# Substitutions in a minibinder against a Trm112p-like protein

The target is a Trm112p-like protein from Eutetramitia, or possibly one domain of it: MRLLVHNMMCCLKCESFPLKIEATEVENEEQDENKEFILNVLQRIDYDALKSAASNLSIEGLPESLPENVGENEAAMKSLHKLLLELQVRNGELVCTNPSCGRRYPIKDRIPNMVLRDDEVSELKK

The starting design is an 85-residue minibinder: SNSLRSKIFEALYFLIIIVIPEVVESIKAENFFYIASSFMKRKYGISDEEFLELFKEFLENKDFDEERRKIAEEVIELAEKILNQ

Computed backbone of the complex, before any changes:
């Protein structure tokens, strides 16, 4: 699972956001630099949720907030490249942090399983 | 407004180009609809029905590779079943 995908997910039962990552295996896949992609993604994602994901994975180096000129910060861009382009959560779980919910979604072989039951589909429509 | 609509269409481009390839193999098209609609509701305050209408309009007005278009059309078909139960 890429952290870009994680940034879009909420609990399918209670809509709590973001989901906590409990990873058992994390991988890095080398990727070419893509500064324009990173800057585009940063305009569209929830940065606080990305920081939360990095904290769940014990990854440091993210700035507390995103300045307009973050693309000129070599250290920040290196950390963002790793987090957005190279990092994969191979195995683990996504966990709803709502105390009255606590629903879990497995991650197997980089693939989060968010499959809903039919009764859960009807509840979300409401 | 046109500015809000433009931002929504930029987000739809992001969802279709960047997210669909990462999610469809791992999450069924119905799960993609819920994830994407929840994201759009959270960011822009649009309903599931409004999201589906805008998603259809975007797909008709933008040029995509055939594989992405097929996946997006499957998402629309499944979302219509969910919303029209």
């Amino acid at each position: 699972m890429r952290l870009l995908v994680h940034n879009m997910m909420c609990c399918l039962k209670c809509e709590s956001f973001p989901l906590k990552i409990e990873a058992t295996e994390v991988e890095n896949e080398e990727q070419d630099e893509n500064k324009e992609f990173i800057l585009n993604v940063l305009q569209r994602i929830d940065y606080d949720a990305l920081k939360s994901a990095a904290s769940n994975l014990s990854i440091e180096g993210l700035p507390e907030s995103l300045p307009e000129n973050v693309g000129e910060n070599e250290a920040a861009m290196k950390s963002l490249h790793k987090l957005l382009l190279e990092l994969q959560v191979r195995n683990g779980e996504l966990v709803c942090t709502n105390p009255s919910c606590g629903r879990r979604y497995p991650i197997k072989d980089r693939i989060p399983n968010m499959v809903l039951r039919d009764d859960e589909v009807s509840e979300l429509k409401k | 407004s046109n500015s809000l609509r433009s931002k929504i269409f930029e987000a739809l481009y992001f969802l279709i180009i960047i997210v669909i390839p990462e999610v469809v193999e791992s999450i069924k098209a119905e799960n993609f609809f819920y994830i994407a609609s929840s994201f759009m509701k959270r960011k822009y305050g649009i309903s599931d029905e409004e999201f589906l209408e805008l998603f259809k309009e975007f797909l008709e007005n933008k040029d995509f590779d055939e594989e992405r278009r097929k996946i997006a059309e499957e998402v629309i078909e499944l979302a219509e079943k969910i919303l029209n139960q």

The site combines a greasy surface, including the target's Leu4, Val5, Met8, Met9 and Phe37, with its loop from Ile111 to Leu116 and its charged Arg2, Arg44 and Lys125. Binder helices 1 and 2 cover most of it, and the end of helix 4 reaches Lys125.

Nobody has measured binding here, and all structures and outcomes are computed predictions. Each trial is made from, and compared with, the best design so far, called the baseline.

## Helix 1 and the rim of the site

Judge the A11R variant: does predicted binding drop? Yes, it drops. The binder's Ala11, in helix 1, has no steady contact. Arg11 hydrogen-bonds to the backbone of the target's Arg44, and binder Phe14 gains target Val41, but binder Glu10 loses its salt bridge to Arg44. Placing one positive charge beside another probably costs more than the hydrogen bond returns.

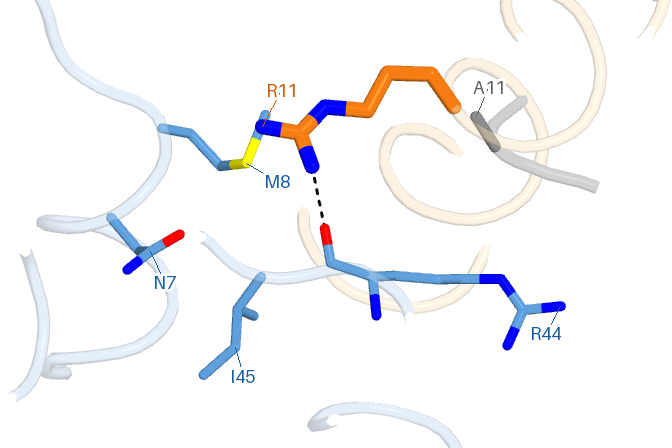
A11R near the target's Met8 and Arg44, with the old side chain gray, the new one orange and target residues blue. Each close-up shows one of several predicted models, with close polar atoms joined by dashes; the text follows the consensus of the predictions, so the two can differ.

Does V23Y make this a better binder? No, the prediction is no different. Val23, in helix 1, rests against the target's Val5, which the larger tyrosine only grazes. Binder Glu10 loses its salt bridge, while Tyr34 and Ile35 pick up target Val115 and Met114, respectively. These changes may offset one another.

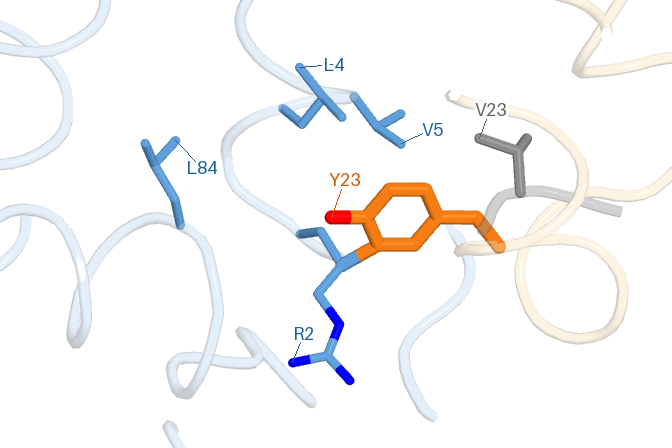
V23Y near the target's Leu4 and Val5, with the old binder laid onto the new pose.

Should E22D/I27V/I82Q be considered a downgrade? No, it is computed to be a lateral move. In helix 1, the shorter Asp22 keeps the salt bridge to the target's Arg2 and adds contact with its Val5. In the following loop, Val27 gives up Ile27's contact with target Pro112 and just brushes Ile111. In helix 4, Gln82 preserves both the packing on target Val121 and the backbone hydrogen bond to Lys125. Much of the original chemistry survives, which may explain the tolerance.

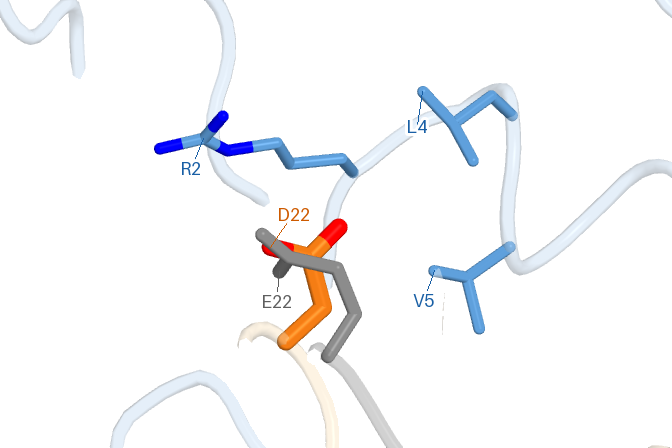
E22D beside the target's Arg2, Leu4 and Val5.

If we introduce E10D/D48S/L83F, should we expect improvement? No, expect no meaningful change. Asp10 still pairs with the target's Arg44, and position 48, in helix 3, only skims target Leu124 with either side chain. Phe83, like the leucine it replaces in helix 4, lies against target Lys125 and forms a backbone hydrogen bond to it, a bond that needs no particular side chain.

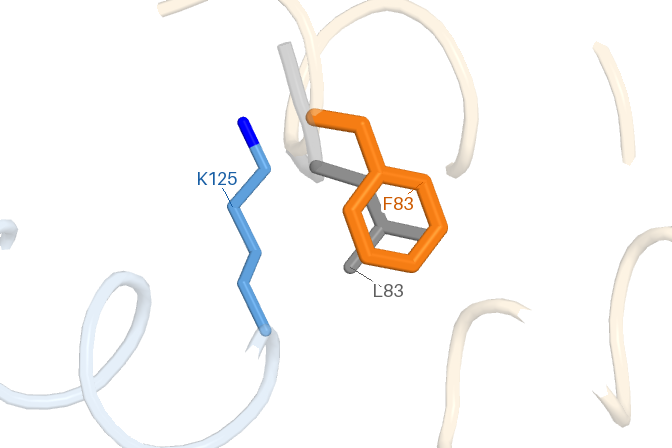
L83F beside the target's Lys125, with the old binder laid onto the new pose.

What is the net effect of N84S on predicted binding? Essentially none. Asn84, at the end of helix 4, has only a glancing contact with the target's Lys125, and serine has no steady contact. There seems to be little here to lose.

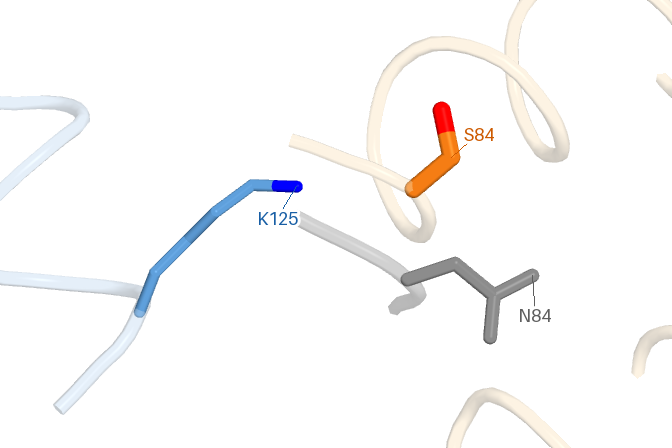
N84S near the target's Lys125.

Judge the E10L variant: does modelled binding drop? No, it holds steady. Leucine cannot form Glu10's salt bridge and hardly reaches the target's Arg44, although binder Tyr34 gains target Val115. This bridge appears dispensable, so its loss alone is unlikely to explain the A11R result. The starting design remains the baseline.

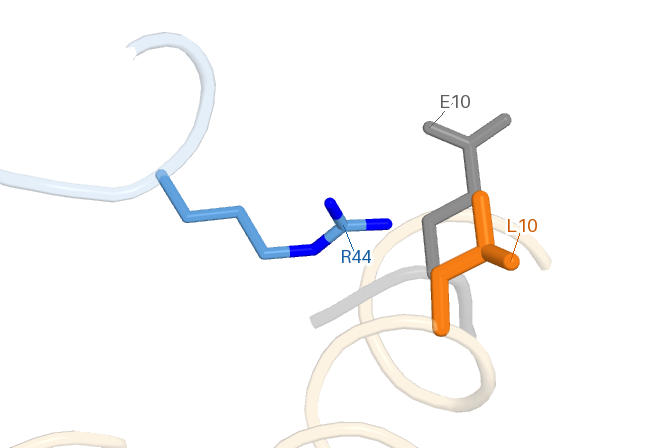
E10L beside the target's Arg44.

## Around the target's Arg2, Met8 and Arg44

Does E22S/S38Y/F39M make this a better binder? No, it is predicted to be a worse one. The variant has no reliable modelled position on the target, so only the old contacts can guide us. Serine removes the charge that pairs with target Arg2. In helix 2, tyrosine adds bulk where Ser38 lightly touches target Cys10, and methionine replaces the ring lying on target Met8. Any of these could be responsible.

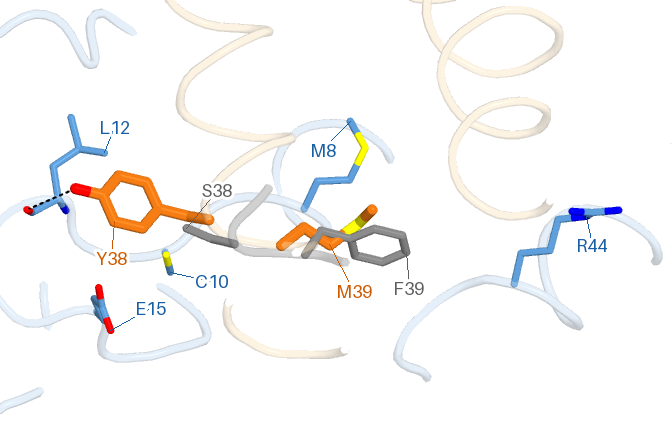
S38Y and F39M with the target's Met8, Cys10, Leu12 and Glu15.

We would like to know whether E10N/A11L/R42E is a downgrade. Yes, and the predicted decline is large. Again, the model cannot place the binder with confidence. Asn10 removes a salt bridge that E10L suggests is expendable. Suspicion therefore leans toward Leu11, a greasy group near the target's Arg44, or Glu42, which reverses the charge of a helix 2 residue resting on target Phe17. The trial cannot separate them.

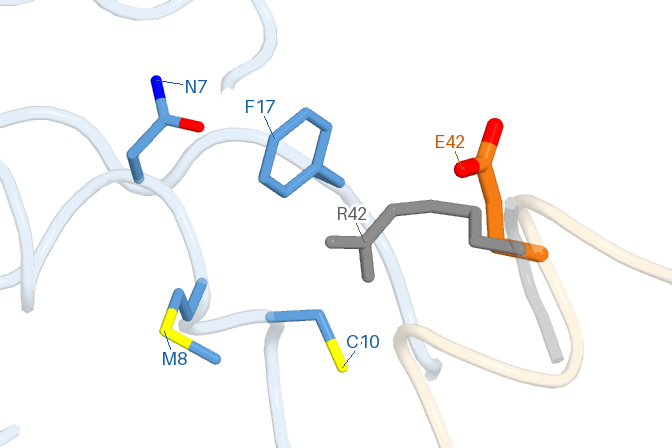
R42E near the target's Cys10 and Phe17, with the variant laid onto the earlier design's pose.

If we introduce K7E, should we expect the binder to improve? Yes, improvement is expected, and this variant becomes the baseline. Neither lysine nor glutamate at this helix 1 position touches the target steadily. Binder Tyr34 gains target Val115, but it also does so in neutral trials, so the contacts do not explain the result. A more negative helix 1 may suit the face that carries the target's Arg44.

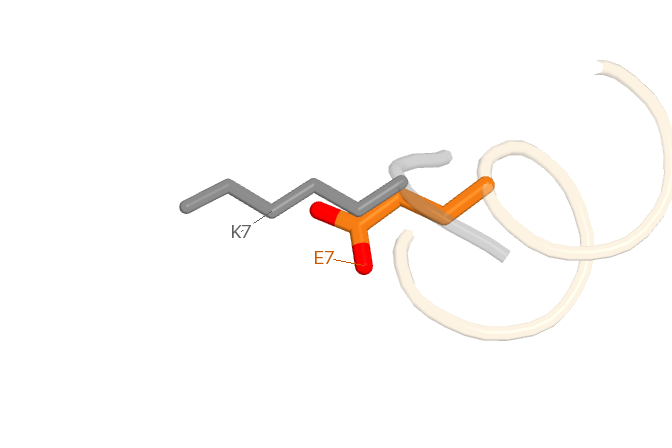
K7E, with no target residue close enough to be drawn.

What is the net effect of A11D/I18S/I27E? A net gain in predicted binding, so all three substitutions are carried forward. Where Ala11 has no steady partner, Asp11 forms a salt bridge with the target's Arg44. Ser18, also in helix 1, keeps Ile18's contact with target Phe37 but gives up Leu4. Position 27 has no steady contact in this baseline or in the variant.

Elsewhere, binder Glu10 gains a backbone hydrogen bond to Arg44, Phe14 meets target Phe37, and Glu25 meets target Ile111. An acid at position 11 is an appealing explanation, given how arginine fares there, but no trial isolates it.

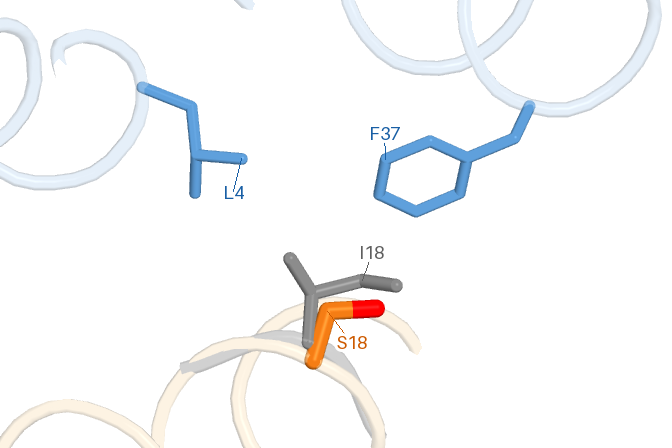
I18S beside the target's Leu4 and Phe37.

Judge the E22W/E30F/L83E variant: does predicted binding drop? Yes, steeply, and no trustworthy pose emerges. In the baseline, Glu22 pairs with the target's Arg2 and lies against Val5, Glu30 in helix 2 contacts target Val115, and Leu83 forms a backbone hydrogen bond to target Lys125. Tryptophan cannot make the salt bridge. Both variants lacking an acid at position 22 fare badly while the aspartate variant holds, which suggests that the charge matters, although each carries other substitutions.

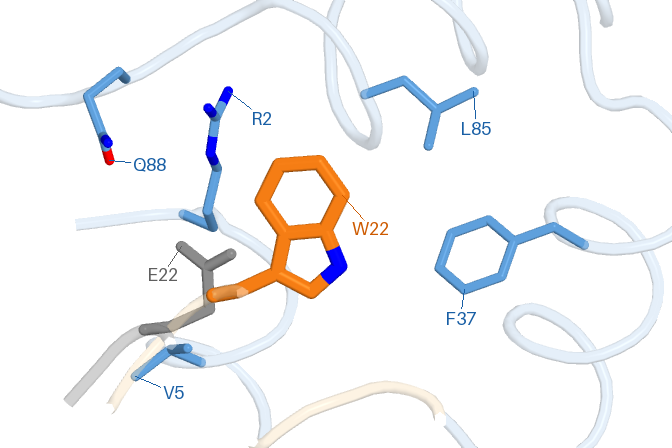
E22W with the target's Arg2, Val5, Phe37 and Gln88.

## Helix 2 and the target's loops

Does N31T make this a better binder? No, the model makes it a far worse one. The binder's Asn31 hydrogen-bonds to the backbone of the target's Pro112 and Met114 and rests on Val115. Threonine only grazes that loop. Binder Glu25 also loses target Ile111, Ile35 loses Met114, and Glu10 loses its backbone bond to Arg44, although Ser18 gains one to target Arg2.

An asparagine amide can both donate and accept hydrogen bonds, which suits exposed backbone. The shorter, branched threonine probably cannot reach the same partners.

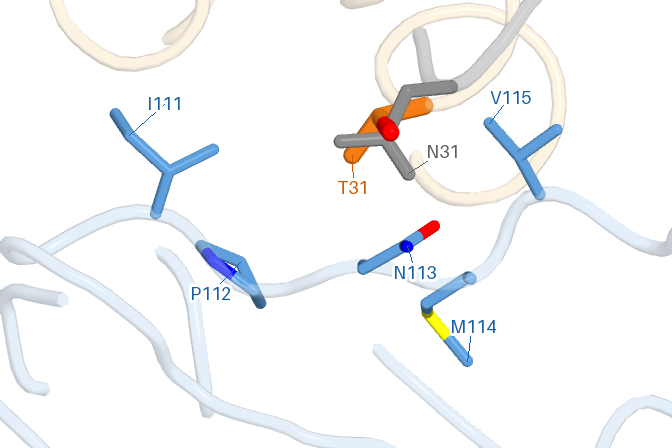
N31T against the target's loop from Ile111 to Val115.

Should L15M/Y34N/F39Y be considered a downgrade? Yes, a large one in the prediction. Met15 in helix 1 and Tyr39 in helix 2 both preserve contact with the target's Met8. The bigger change is at Tyr34, whose ring spans target Leu12, Met114, Val115 and Leu116. Asparagine keeps only the packing on Leu12 and adds a hydrogen bond to the Met114 backbone. Binder Glu10 and Gln85 also lose backbone bonds to the target. Uncovering the greasy patch is the likeliest cause, though the other two substitutions may contribute.

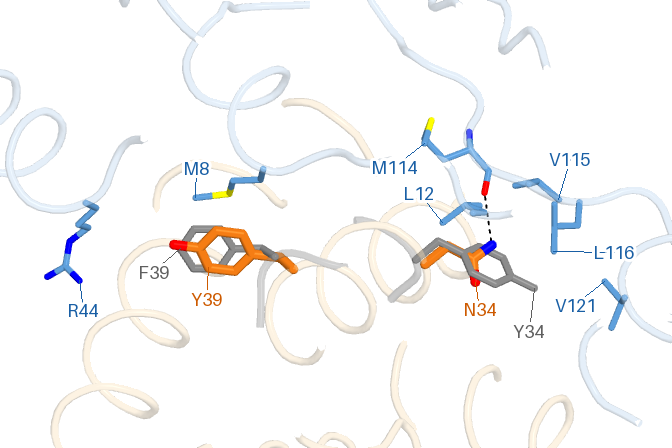
Y34N and F39Y with the target's Met8, Leu12, Met114, Val115 and Leu116.

## The periphery of the interface

If we introduce E73K, should we expect improvement? No, expect about the same binding. Position 73, in helix 4, has no steady target contact with either charge, and the reversal probably lies too far from the site to matter.

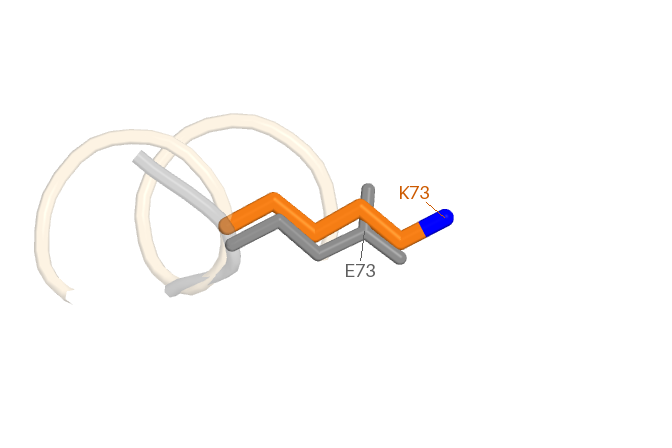
E73K, with no target residue close enough to be drawn.

What is the net effect of K43R? The model shows no real change. Lys43, in helix 2, skims the target's Arg44, and arginine skims both Gln43 and Arg44 with the same positive charge. Binder Arg42 gains target Cys10 while Glu10 loses its backbone bond to Arg44. The baseline keeps its lysine.

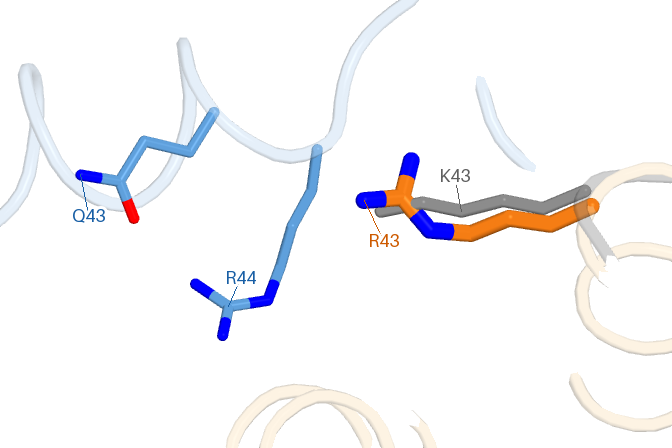
K43R near the target's Gln43 and Arg44.

Judge the D48M variant: does predicted binding drop? No, it climbs, and the substitution is kept. Asp48, in helix 3, has no steady contact in this baseline, whereas methionine lightly touches the target's Leu12 and Leu124. Binder Ser38 and Arg42 gain target Cys10, and Lys41 gains target Glu15, while Glu10 loses its backbone bond to Arg44.

A flexible, nonpolar side chain may suit those leucines and help helix 2 settle. The earlier variant containing D48S is neutral, which hints that removing the charge is not enough.

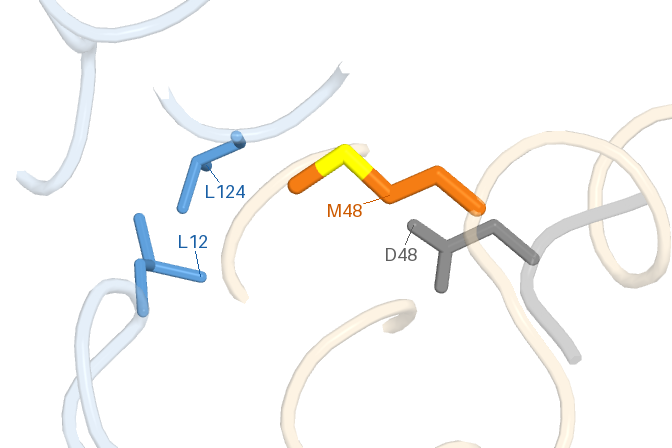
D48M near the target's Leu12 and Leu124.

## What the target asks of a binder

The best design carries K7E/A11D/I18S/I27E/D48M: SNSLRSEIFEDLYFLIISVIPEVVESEKAENFFYIASSFMKRKYGISMEEFLELFKEFLENKDFDEERRKIAEEVIELAEKILNQ

It is predicted to bind far better than the starting design, and its interface is modelled with confidence.

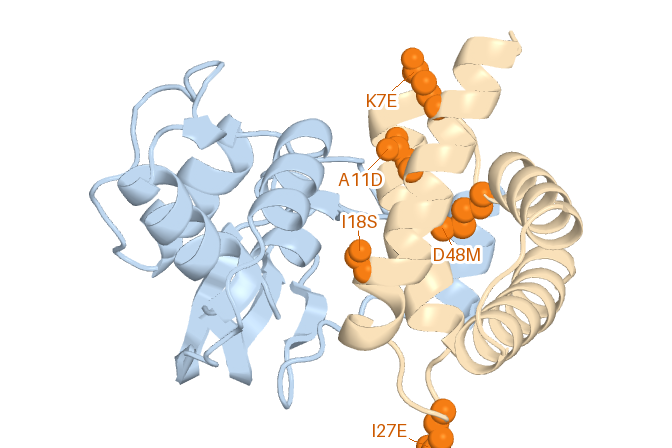
The whole final complex, with the target pale blue, the binder pale orange and side chains that differ from the start as orange spheres.

The predictions favor a nonpolar core, with binder Phe14 on the target's Phe37 and Val41, Leu15 and Phe39 on its Met8, and Ile35 on its Met9 and Met114. Asn31 has the clearest individual support, as an amide that bonds to the target's loop backbone. Beside it, position 34 appears to need a large ring such as tyrosine.

Around that core, the predictions favor acids at binder positions 11 and 22, facing the target's Arg44 and Arg2, though both are tested only in combinations. Glu7 and Met48 each help on their own with little or no direct contact. The end of helix 4 holds target Lys125 through backbone bonds and tolerates several side chains, and positions 10, 23, 43 and 73 also accept change.

They argue against arginine at position 11 and threonine at position 31 and, less certainly, against removing the acid at 22 or shrinking the ring at 34.